# Designing a minibinder against DinB

The starting design is a 92-residue minibinder set against the putative damage-inducible protein DinB from Christiangramia.

Target sequence: MKEILQYSHETNLEIISKFNDGDLHYVIAESSKKLISHILNSQTLWNNRITDGEVIDIWKVWEPEKLKEIEERNYQTAVEILDDRELDENISFSDTKNESHQNSISDIIFHVVNRATYYRGQIAAEFREKKIEPVSADFVNYKRKA

Starting design: MKNILVLIIPKEKISSVDAQSAKELYNKYKDAIKDPNAIKEIDGISVYQGSEEDKKAVYKEASELAKQGYLVLIYDDKGKLIQIFTGEDDDA

Predicted structure:
Amino acid sequence: MKEILQYSHETNLEIISKFNDGDLHYVIAESSKKLISHILNSQTLWNNRITDGEVIDIWKVWEPEKLKEIEERNYQTAVEILDDRELDENISFSDTKNESHQNSISDIIFHVVNRATYYRGQIAAEFREKKIEPVSADFVNYKRKA
Amino acid sequence: MKNILVLIIPKEKISSVDAQSAKELYNKYKDAIKDPNAIKEIDGISVYQGSEEDKKAVYKEASELAKQGYLVLIYDDKGKLIQIFTGEDDDA
């Protein structure tokens, strides 16, 4: 479980570095900023659900200079959850229809990482269209570097 | 006995609200309504204080408003943001 969090963290940092590159900021699509912000906000929301925190606007678009701080905070919180909690602990939360749900911490962690892959794929496609070298989200490539 | 605070923000005001934290917004409007079920408009934002027992009905109404372009923020009686409706069909 810790390795999957490290993979997600390092992949997000690589994507974030593209947004903070002075040569790229004029070229990167606004929709790409929305997508990376959504990846980070979604993890914040799930961390908050586990820690009984507030809901947040998962579609809020952040300025590029804020992205690394959010990612670092999300990763630190996720590691603390993994260190301090049982993976089979069920988390109760309510959705926007006021319907209650339960999911284990292990399923939530996998969900966050897996769902982000969908959006990382979209960012990669948008980078290719703008002739920016895309960031690989391939887990096996990450494993070769580990 | 527990109250909820509801902020109904029209589309043209959303960018000005995005500059403020959820806590700042709560503190600005928490004392605007003393009478339950009254709606008051302040700076173009509708403020409503309801009851937690009405939460399902409030969520349903908030969802319909969000489809029309409103942003709806719902706080518990301790100032915690407990729901947000943006019109995006995504619960993460």
């Amino acid at each position: 479980m810790k390795e999957i969090l490290q993979y997600s963290h390092e992949t997000n940092l690589e994507i974030i570095s593209k947004f903070n590159d002075g040569d790229l900021h004029y070229v990167i699509a606004e929709s790409s900023k929305k997508l990376i912000s959504h990846i980070l906000n979604s993890q914040t929301l799930w961390n908050n659900r586990i820690t009984d925190g507030e809901v947040i606007d998962i579609w809020k678009v952040w300025e590029p200079e804020k992205l690394k701080e959010i990612e670092e905070r999300n990763y630190q919180t996720a590691v603390e959850i993994l260190d301090d909690r049982e993976l089979d602990e069920n988390i109760s939360f309510s959705d926007t229809k006021n319907e209650s749900h339960q999911n284990s911490i292990s399923d939530i962690i996998f969900h966050v990482v897996n769902r982000a892959t969908y959006y990382r794929g979209q960012i990669a496609a948008e980078f290719r269209e703008k002739k920016i070298e895309p960031v690989s989200a391939d887990f096996v490539n990450y494993k070769r570097k580990a | 006995m527990k109250n909820i605070l509801v902020l109904i923000i029209p589309k043209e005001k959303i960018s000005s609200v995005d500059a403020q934290s959820a806590k700042e917004l709560y503190n600005k409007y928490k004392d605007a309504i003393k009478d339950p079920n009254a709606i008051k408009e302040i700076d173009g934002i509708s403020v409503y204080q309801g009851s937690e027992e009405d939460k399902k009905a409030v969520y349903k109404e908030a969802s319909e408003l969000a489809k029309q372009g409103y942003l709806v923020l719902i706080y518990d009686d301790k100032g915690k943001l407990i729901q947000i409706f943006t019109g995006e069909d995504d619960d993460a």

The binder's fifth strand and preceding loop lie along target residues 52–57 and 94–96. Its second helix rests on target Thr96, Lys97 and Asn98, while its acidic tail reaches target His38, Trp46, Trp59 and Arg115.

Every structure and outcome here is a model's prediction, not a laboratory measurement. Each variant changes the incumbent, the best binder so far, and is compared with it.

## K80M and I82M

Loop residue Lys80 forms a salt bridge and hydrogen bond with target Asp52, while Ile82 in strand 5 grazes target Val55. What happens when both become methionine?

Result: The variant is inferior by the score and cannot be placed reliably. Losing the charge pair may contribute, but either change could be responsible.

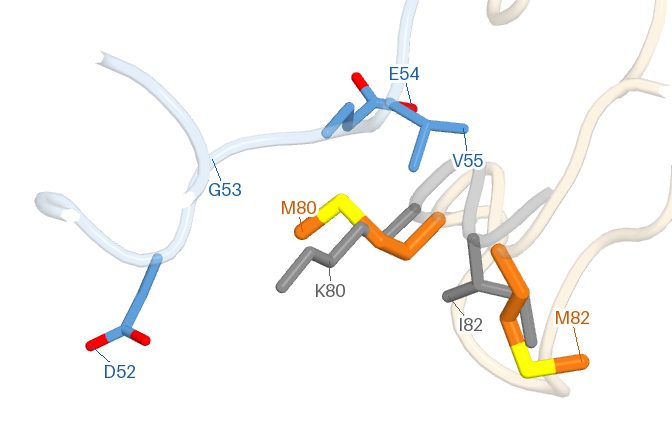
K80M and I82M near target Asp52, Glu54 and Val55, with old side chains gray, new ones orange and target residues blue. In every panel, a dashed line is a polar contact in that particular model; some don't hold up in repeat predictions, and the text doesn't count them.

## D18L and Q83L

Loop residue Asp18 hydrogen-bonds through its backbone to target Lys60, and Gln83 in strand 5 bonds to the backbone of target Ser94 and Asp95. How do two leucines fare?

Result: By the score they are far inferior, leaving the binder's position uncertain. Leucine's side chain cannot make glutamine's hydrogen bonds, a plausible cause.

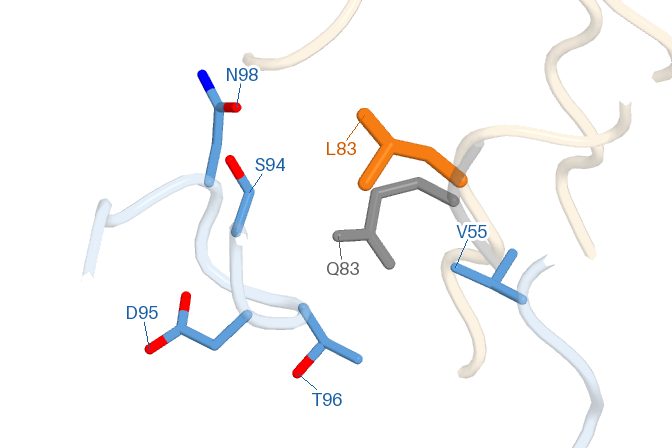
Q83L near target Ser94, Asp95 and Thr96.

## F85Y and A92L

Phe85 in strand 5 rests on target Thr96. The terminal Ala92 touches target Ser42 and Ile58, its backbone bonding to Trp46, His111 and Arg115. What does enlarging both do?

Result: This pair is inferior by the score, with no dependable placement. Leucine may crowd the terminal pocket, though tyrosine's effect cannot be separated.

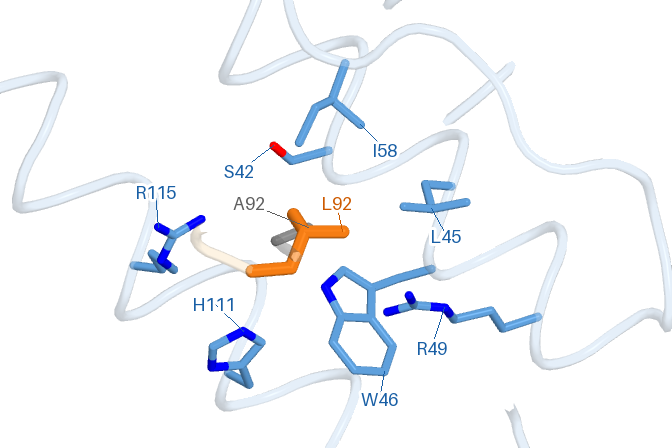
A92L among target Ser42, Trp46, His111 and Arg115.

## Q83L and A92E

Gln83 bonds to the target backbone, and Ala92 sits beside target Ser42. What if they become leucine and glutamate?

Result: The variant is far inferior by the score, and no trustworthy arrangement emerges. Both large setbacks so far share Q83L, which casts suspicion on it.

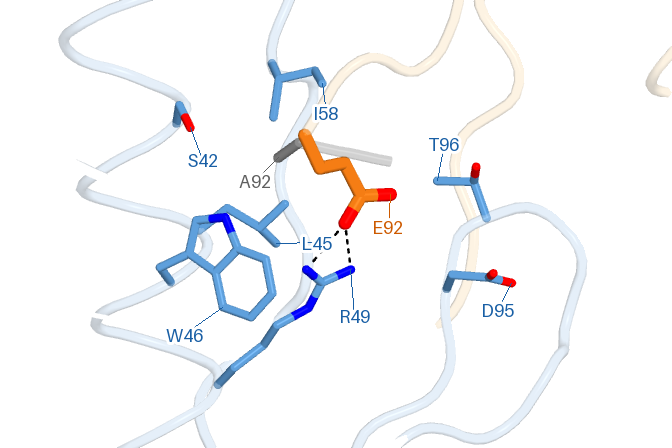
A92E near target Ser42, Trp46 and Arg49.

## F85M and D90L

Phe85 touches target Thr96, while Asp90 in the tail bonds to target His38 and pairs with Arg115. How do methionine and leucine compare?

Result: They are inferior by the score. Met85 finds no lasting partner and Leu90 only brushes the target, so hydrophobic bulk apparently fails to replace the ring and charge.

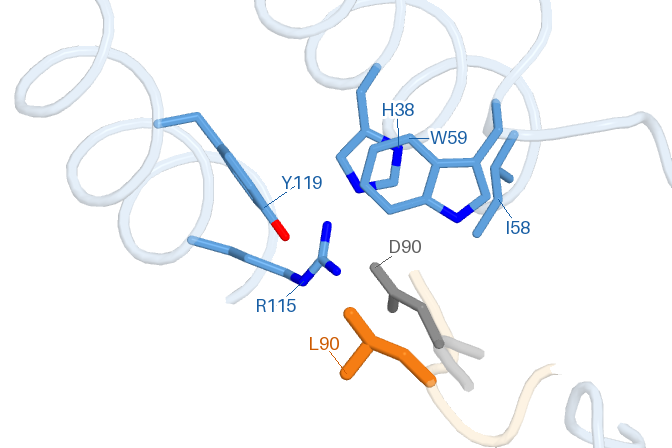
D90L near target His38, Trp59 and Arg115.

## K56G

Lys56 in helix 2 lightly touches target Asn98. What does removing its side chain do?

Result: Glycine is inferior by the score, although the faint contact persists. Its flexibility may destabilize the helix.

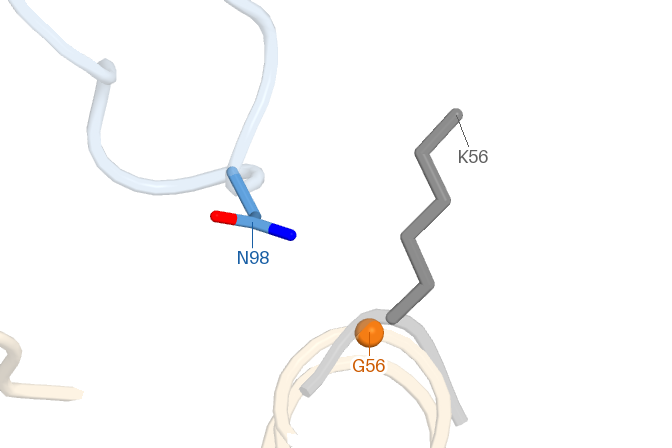
K56G beside target Asn98.

## I8L and K67E

Neither Ile8 in strand 1 nor Lys67 in helix 2 consistently touches the target. What follows from leucine and glutamate here?

Result: The variant is superior by the score and becomes the incumbent. Both positions stay off the interface, so any effect is probably indirect. Binder Asp89 gains a backbone bond to target Trp59, and binder Asp90 trades target His38, Trp59 and Arg115 for Thr96.

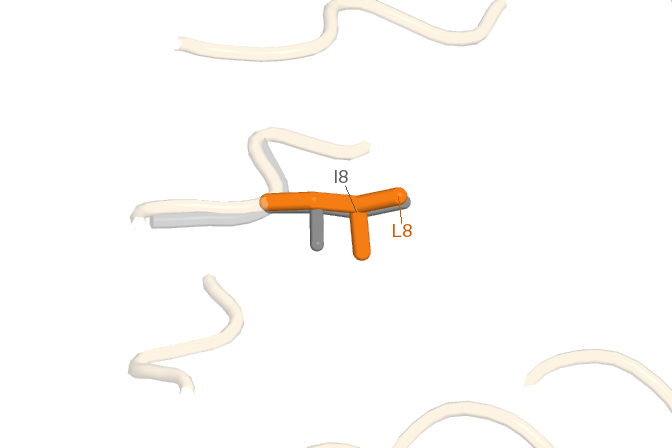
I8L, with no target residue close enough to draw.

## D90V

Asp90 now touches and hydrogen-bonds to target Thr96. How does valine fare there?

Result: By the score, valine is inferior. It merely grazes target Ile58, suggesting that this position benefits from a polar side chain.

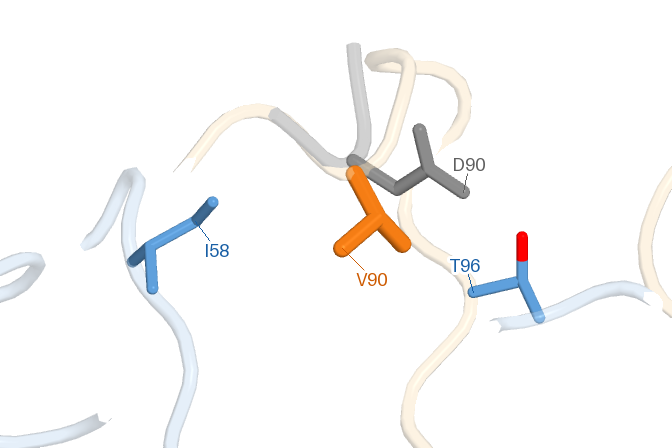
D90V near target Ile58 and Thr96.

## Q83S and F85M

Gln83 and Phe85 both lie against target Thr96, with Gln83 also bonding to the nearby backbone. What do serine and methionine do?

Result: The combination is far inferior by the score. The binder shifts, Met85 meets target Asn98, and binder Tyr59 leaves target Thr96 and Lys97. Serine is probably too short to reach glutamine's partners.

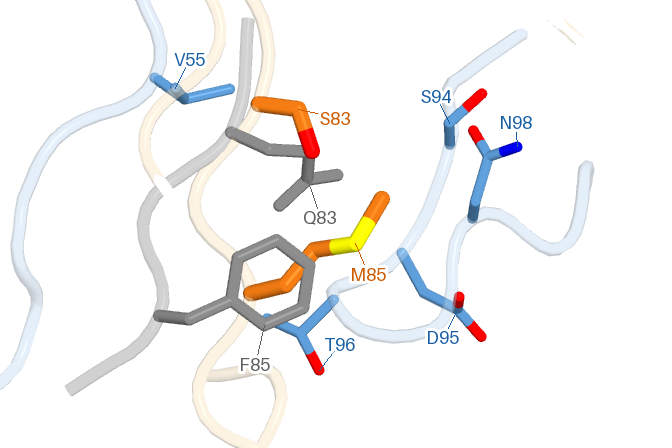
Q83S and F85M near target Val55, Thr96 and Asn98.

## Y59S and E88N

Tyr59 in helix 2 covers target Thr96, Lys97 and Asn98. Glu88 in the tail pairs with target Lys34 and touches Trp59. What if both become smaller?

Result: This variant is inferior by the score. Ser59 keeps only target Asn98, and Asn88 keeps Trp59 without the salt bridge. Either loss could matter.

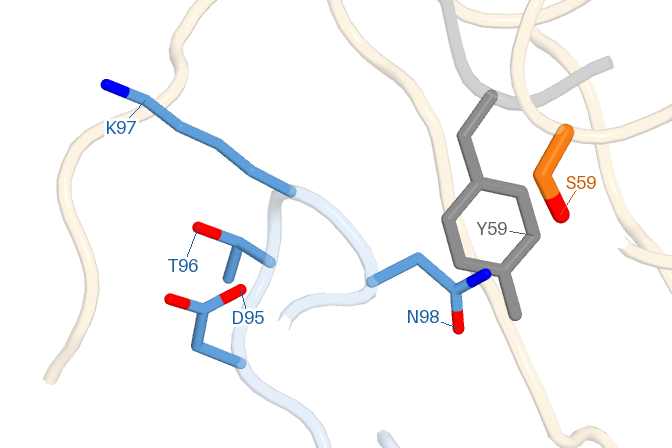
Y59S near target Thr96, Lys97 and Asn98.

## K56W and E88Y

Lys56 brushes target Lys97 and Asn98, while Glu88 pairs with target Lys34. How do aromatic replacements fare?

Result: They are far inferior by the score, and the model cannot settle on a placement. Added bulk or the lost charge pair may be responsible.

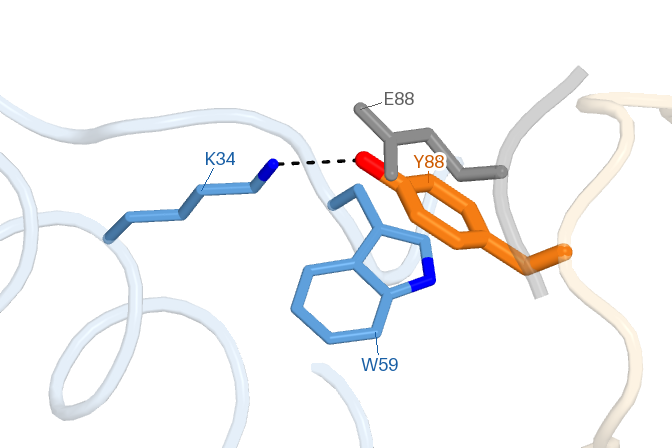
E88Y near target Lys34 and Trp59.

## D89P

Asp89 in the tail bonds through its backbone to target Trp59. What does proline do here?

Result: Superior by the score, this variant takes over as incumbent. Pro89 keeps the bond and also nestles against target Trp59. Proline stacks well on aromatic rings and may stiffen the tail.

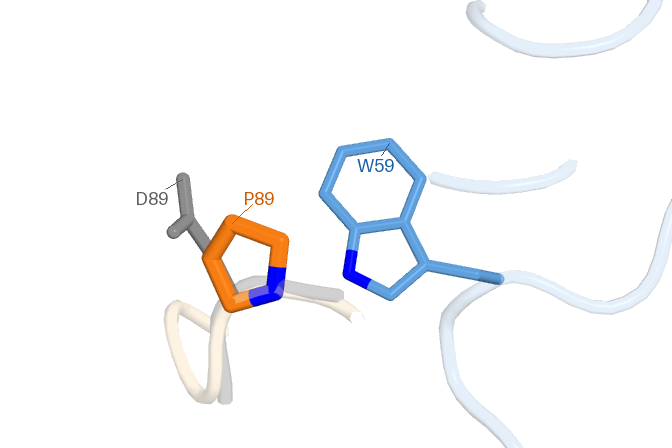
D89P beside target Trp59.

## I84R and E88V

Ile84 in strand 5 touches target Asp57, and Glu88 pairs with target Lys34. What comes of arginine and valine?

Result: The pair is far inferior by the score, with no reliable docking. Arginine could in principle pair with target Asp57, but any benefit may be outweighed by its bulk or by losing Glu88.

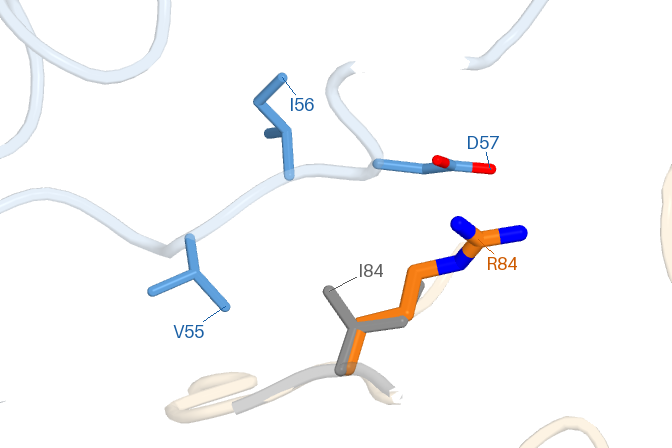
I84R near target Val55, Ile56 and Asp57, with the variant laid onto the earlier design's pose.

## Y59L and D91E

Tyr59 spans target residues 96–98. Asp91 in the tail now pairs with target Arg115 and bonds through its backbone to that residue and His38. How do leucine and glutamate compare?

Result: By the score they are far inferior, and the arrangement becomes uncertain. Glutamate preserves the charge, so its extra length or the missing tyrosine ring may be the problem.

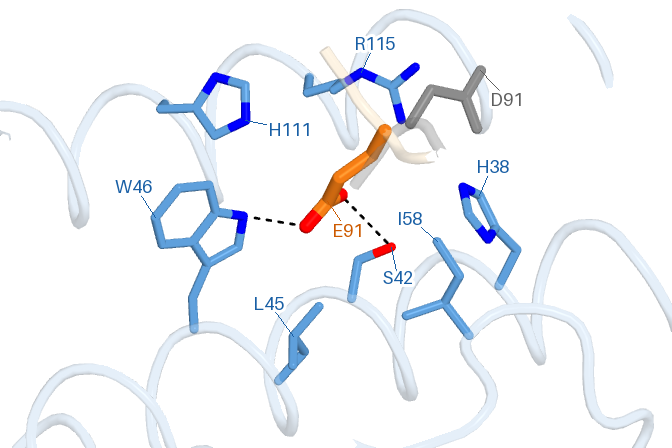
D91E near target His38, His111 and Arg115.

## I4L and S21T

Ile4 in strand 1 and Ser21 in helix 1 have no regular target partners. What happens with leucine and threonine?

Result: The variant is superior by the score and replaces the incumbent. Neither new residue makes steady contact, but binder Ser16, Val17 and Asp18 engage target Lys60, Asp57 and Trp62, respectively. The changes may reposition that loop.

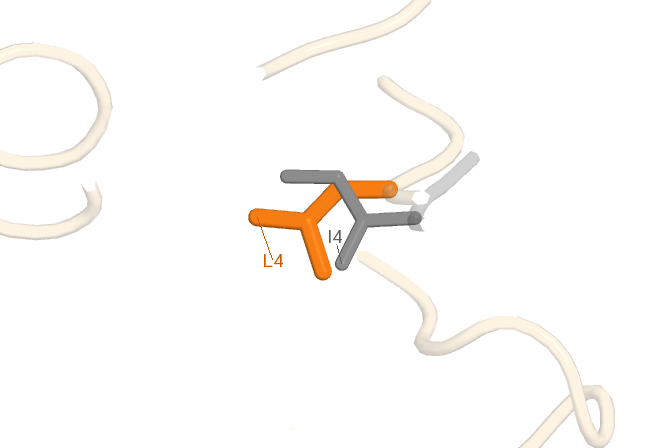
I4L, with no target residue near enough to show.

## Q83G and A92K

Gln83 bonds to the backbone of target Asp95, and Ala92's backbone bonds to target Trp46 and His111. What do glycine and lysine do?

Result: This combination is far inferior by the score. Gly83 only skims target Val55, while Lys92 leaves the pocket to pair with target Asp95, near the like-charged Lys97. The new salt bridge apparently cannot offset the lost anchors.

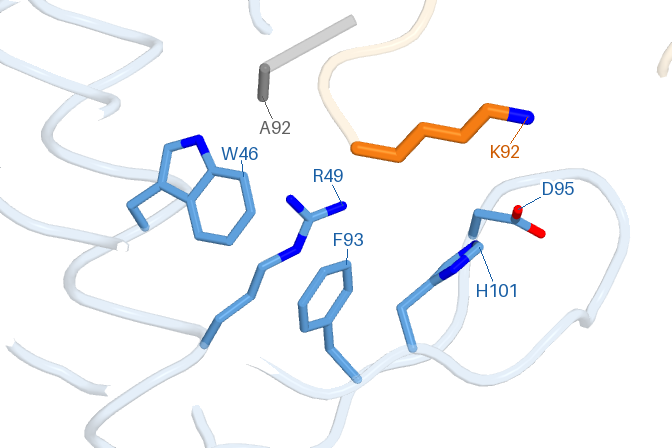
A92K near target Trp46, Arg49 and Asp95, with the old binder laid onto the new pose.

## S16G and I84V

Loop residue Ser16 touches target Lys60, and Ile84 lies along target Val55, Ile56 and Asp57. What does trimming both do?

Result: The variant is superior by the score and becomes the incumbent. Gly16 makes only faint contact, Val84 keeps just target Asp57, and binder Lys80 loses its bonds to target Asp52. These thinner contacts do not explain the gain.

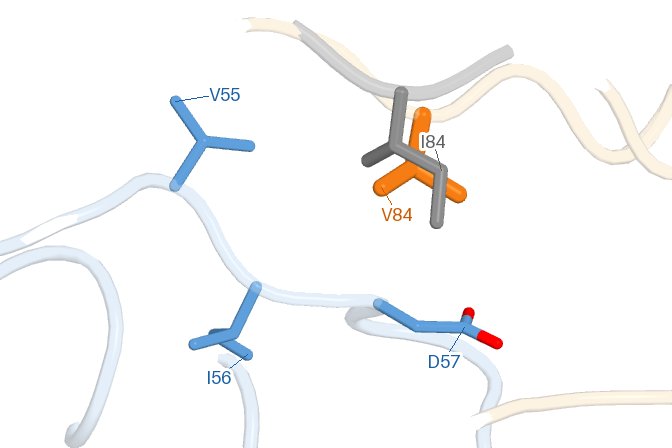
I84V near target Val55, Ile56 and Asp57.

## The final design

The best design carries I4L, I8L, S16G, S21T, K67E, I84V and D89P. It is far superior to the start by the score, and its interface is predicted with confidence.

Final sequence: MKNLLVLLIPKEKISGVDAQTAKELYNKYKDAIKDPNAIKEIDGISVYQGSEEDKKAVYKEASELAEQGYLVLIYDDKGKLIQVFTGEPDDA

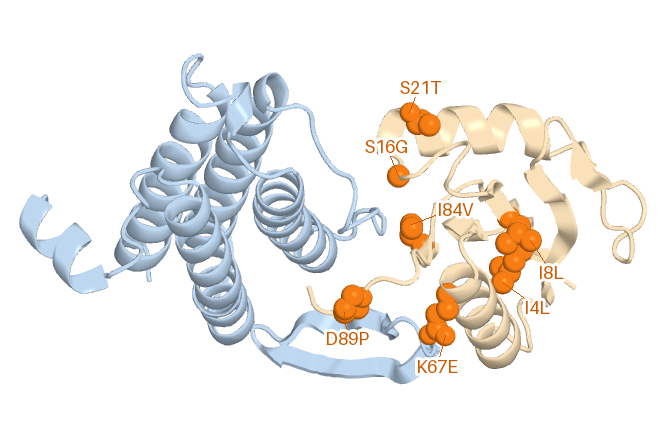
The final complex, with the target pale blue, the binder pale orange and side chains that differ from the start as orange spheres.

## What does this target want from a binder?

The predictions favor a binder that holds the target's Asp95–Asn98 stretch, with Gln83 bonding to its backbone and the rings of Tyr59 and Phe85 against it. Every variant replacing Gln83 is far inferior, although none changes it alone.

They also favor a largely acidic tail: Glu88 for target Lys34, Pro89 against target Trp59, Asp90 for target Thr96, and Asp91 for target Arg115 and Tyr119. A small terminal Ala92 lets the backbone reach target Trp46 and His111. Single changes directly support only proline at 89, aspartate over valine at 90, and lysine over glycine at 56.

The predictions discourage swapping the polar anchors for hydrophobic residues, enlarging position 92 or putting glycine at 56. Modest changes away from the interface are worth exploring, since they can accompany new contacts elsewhere.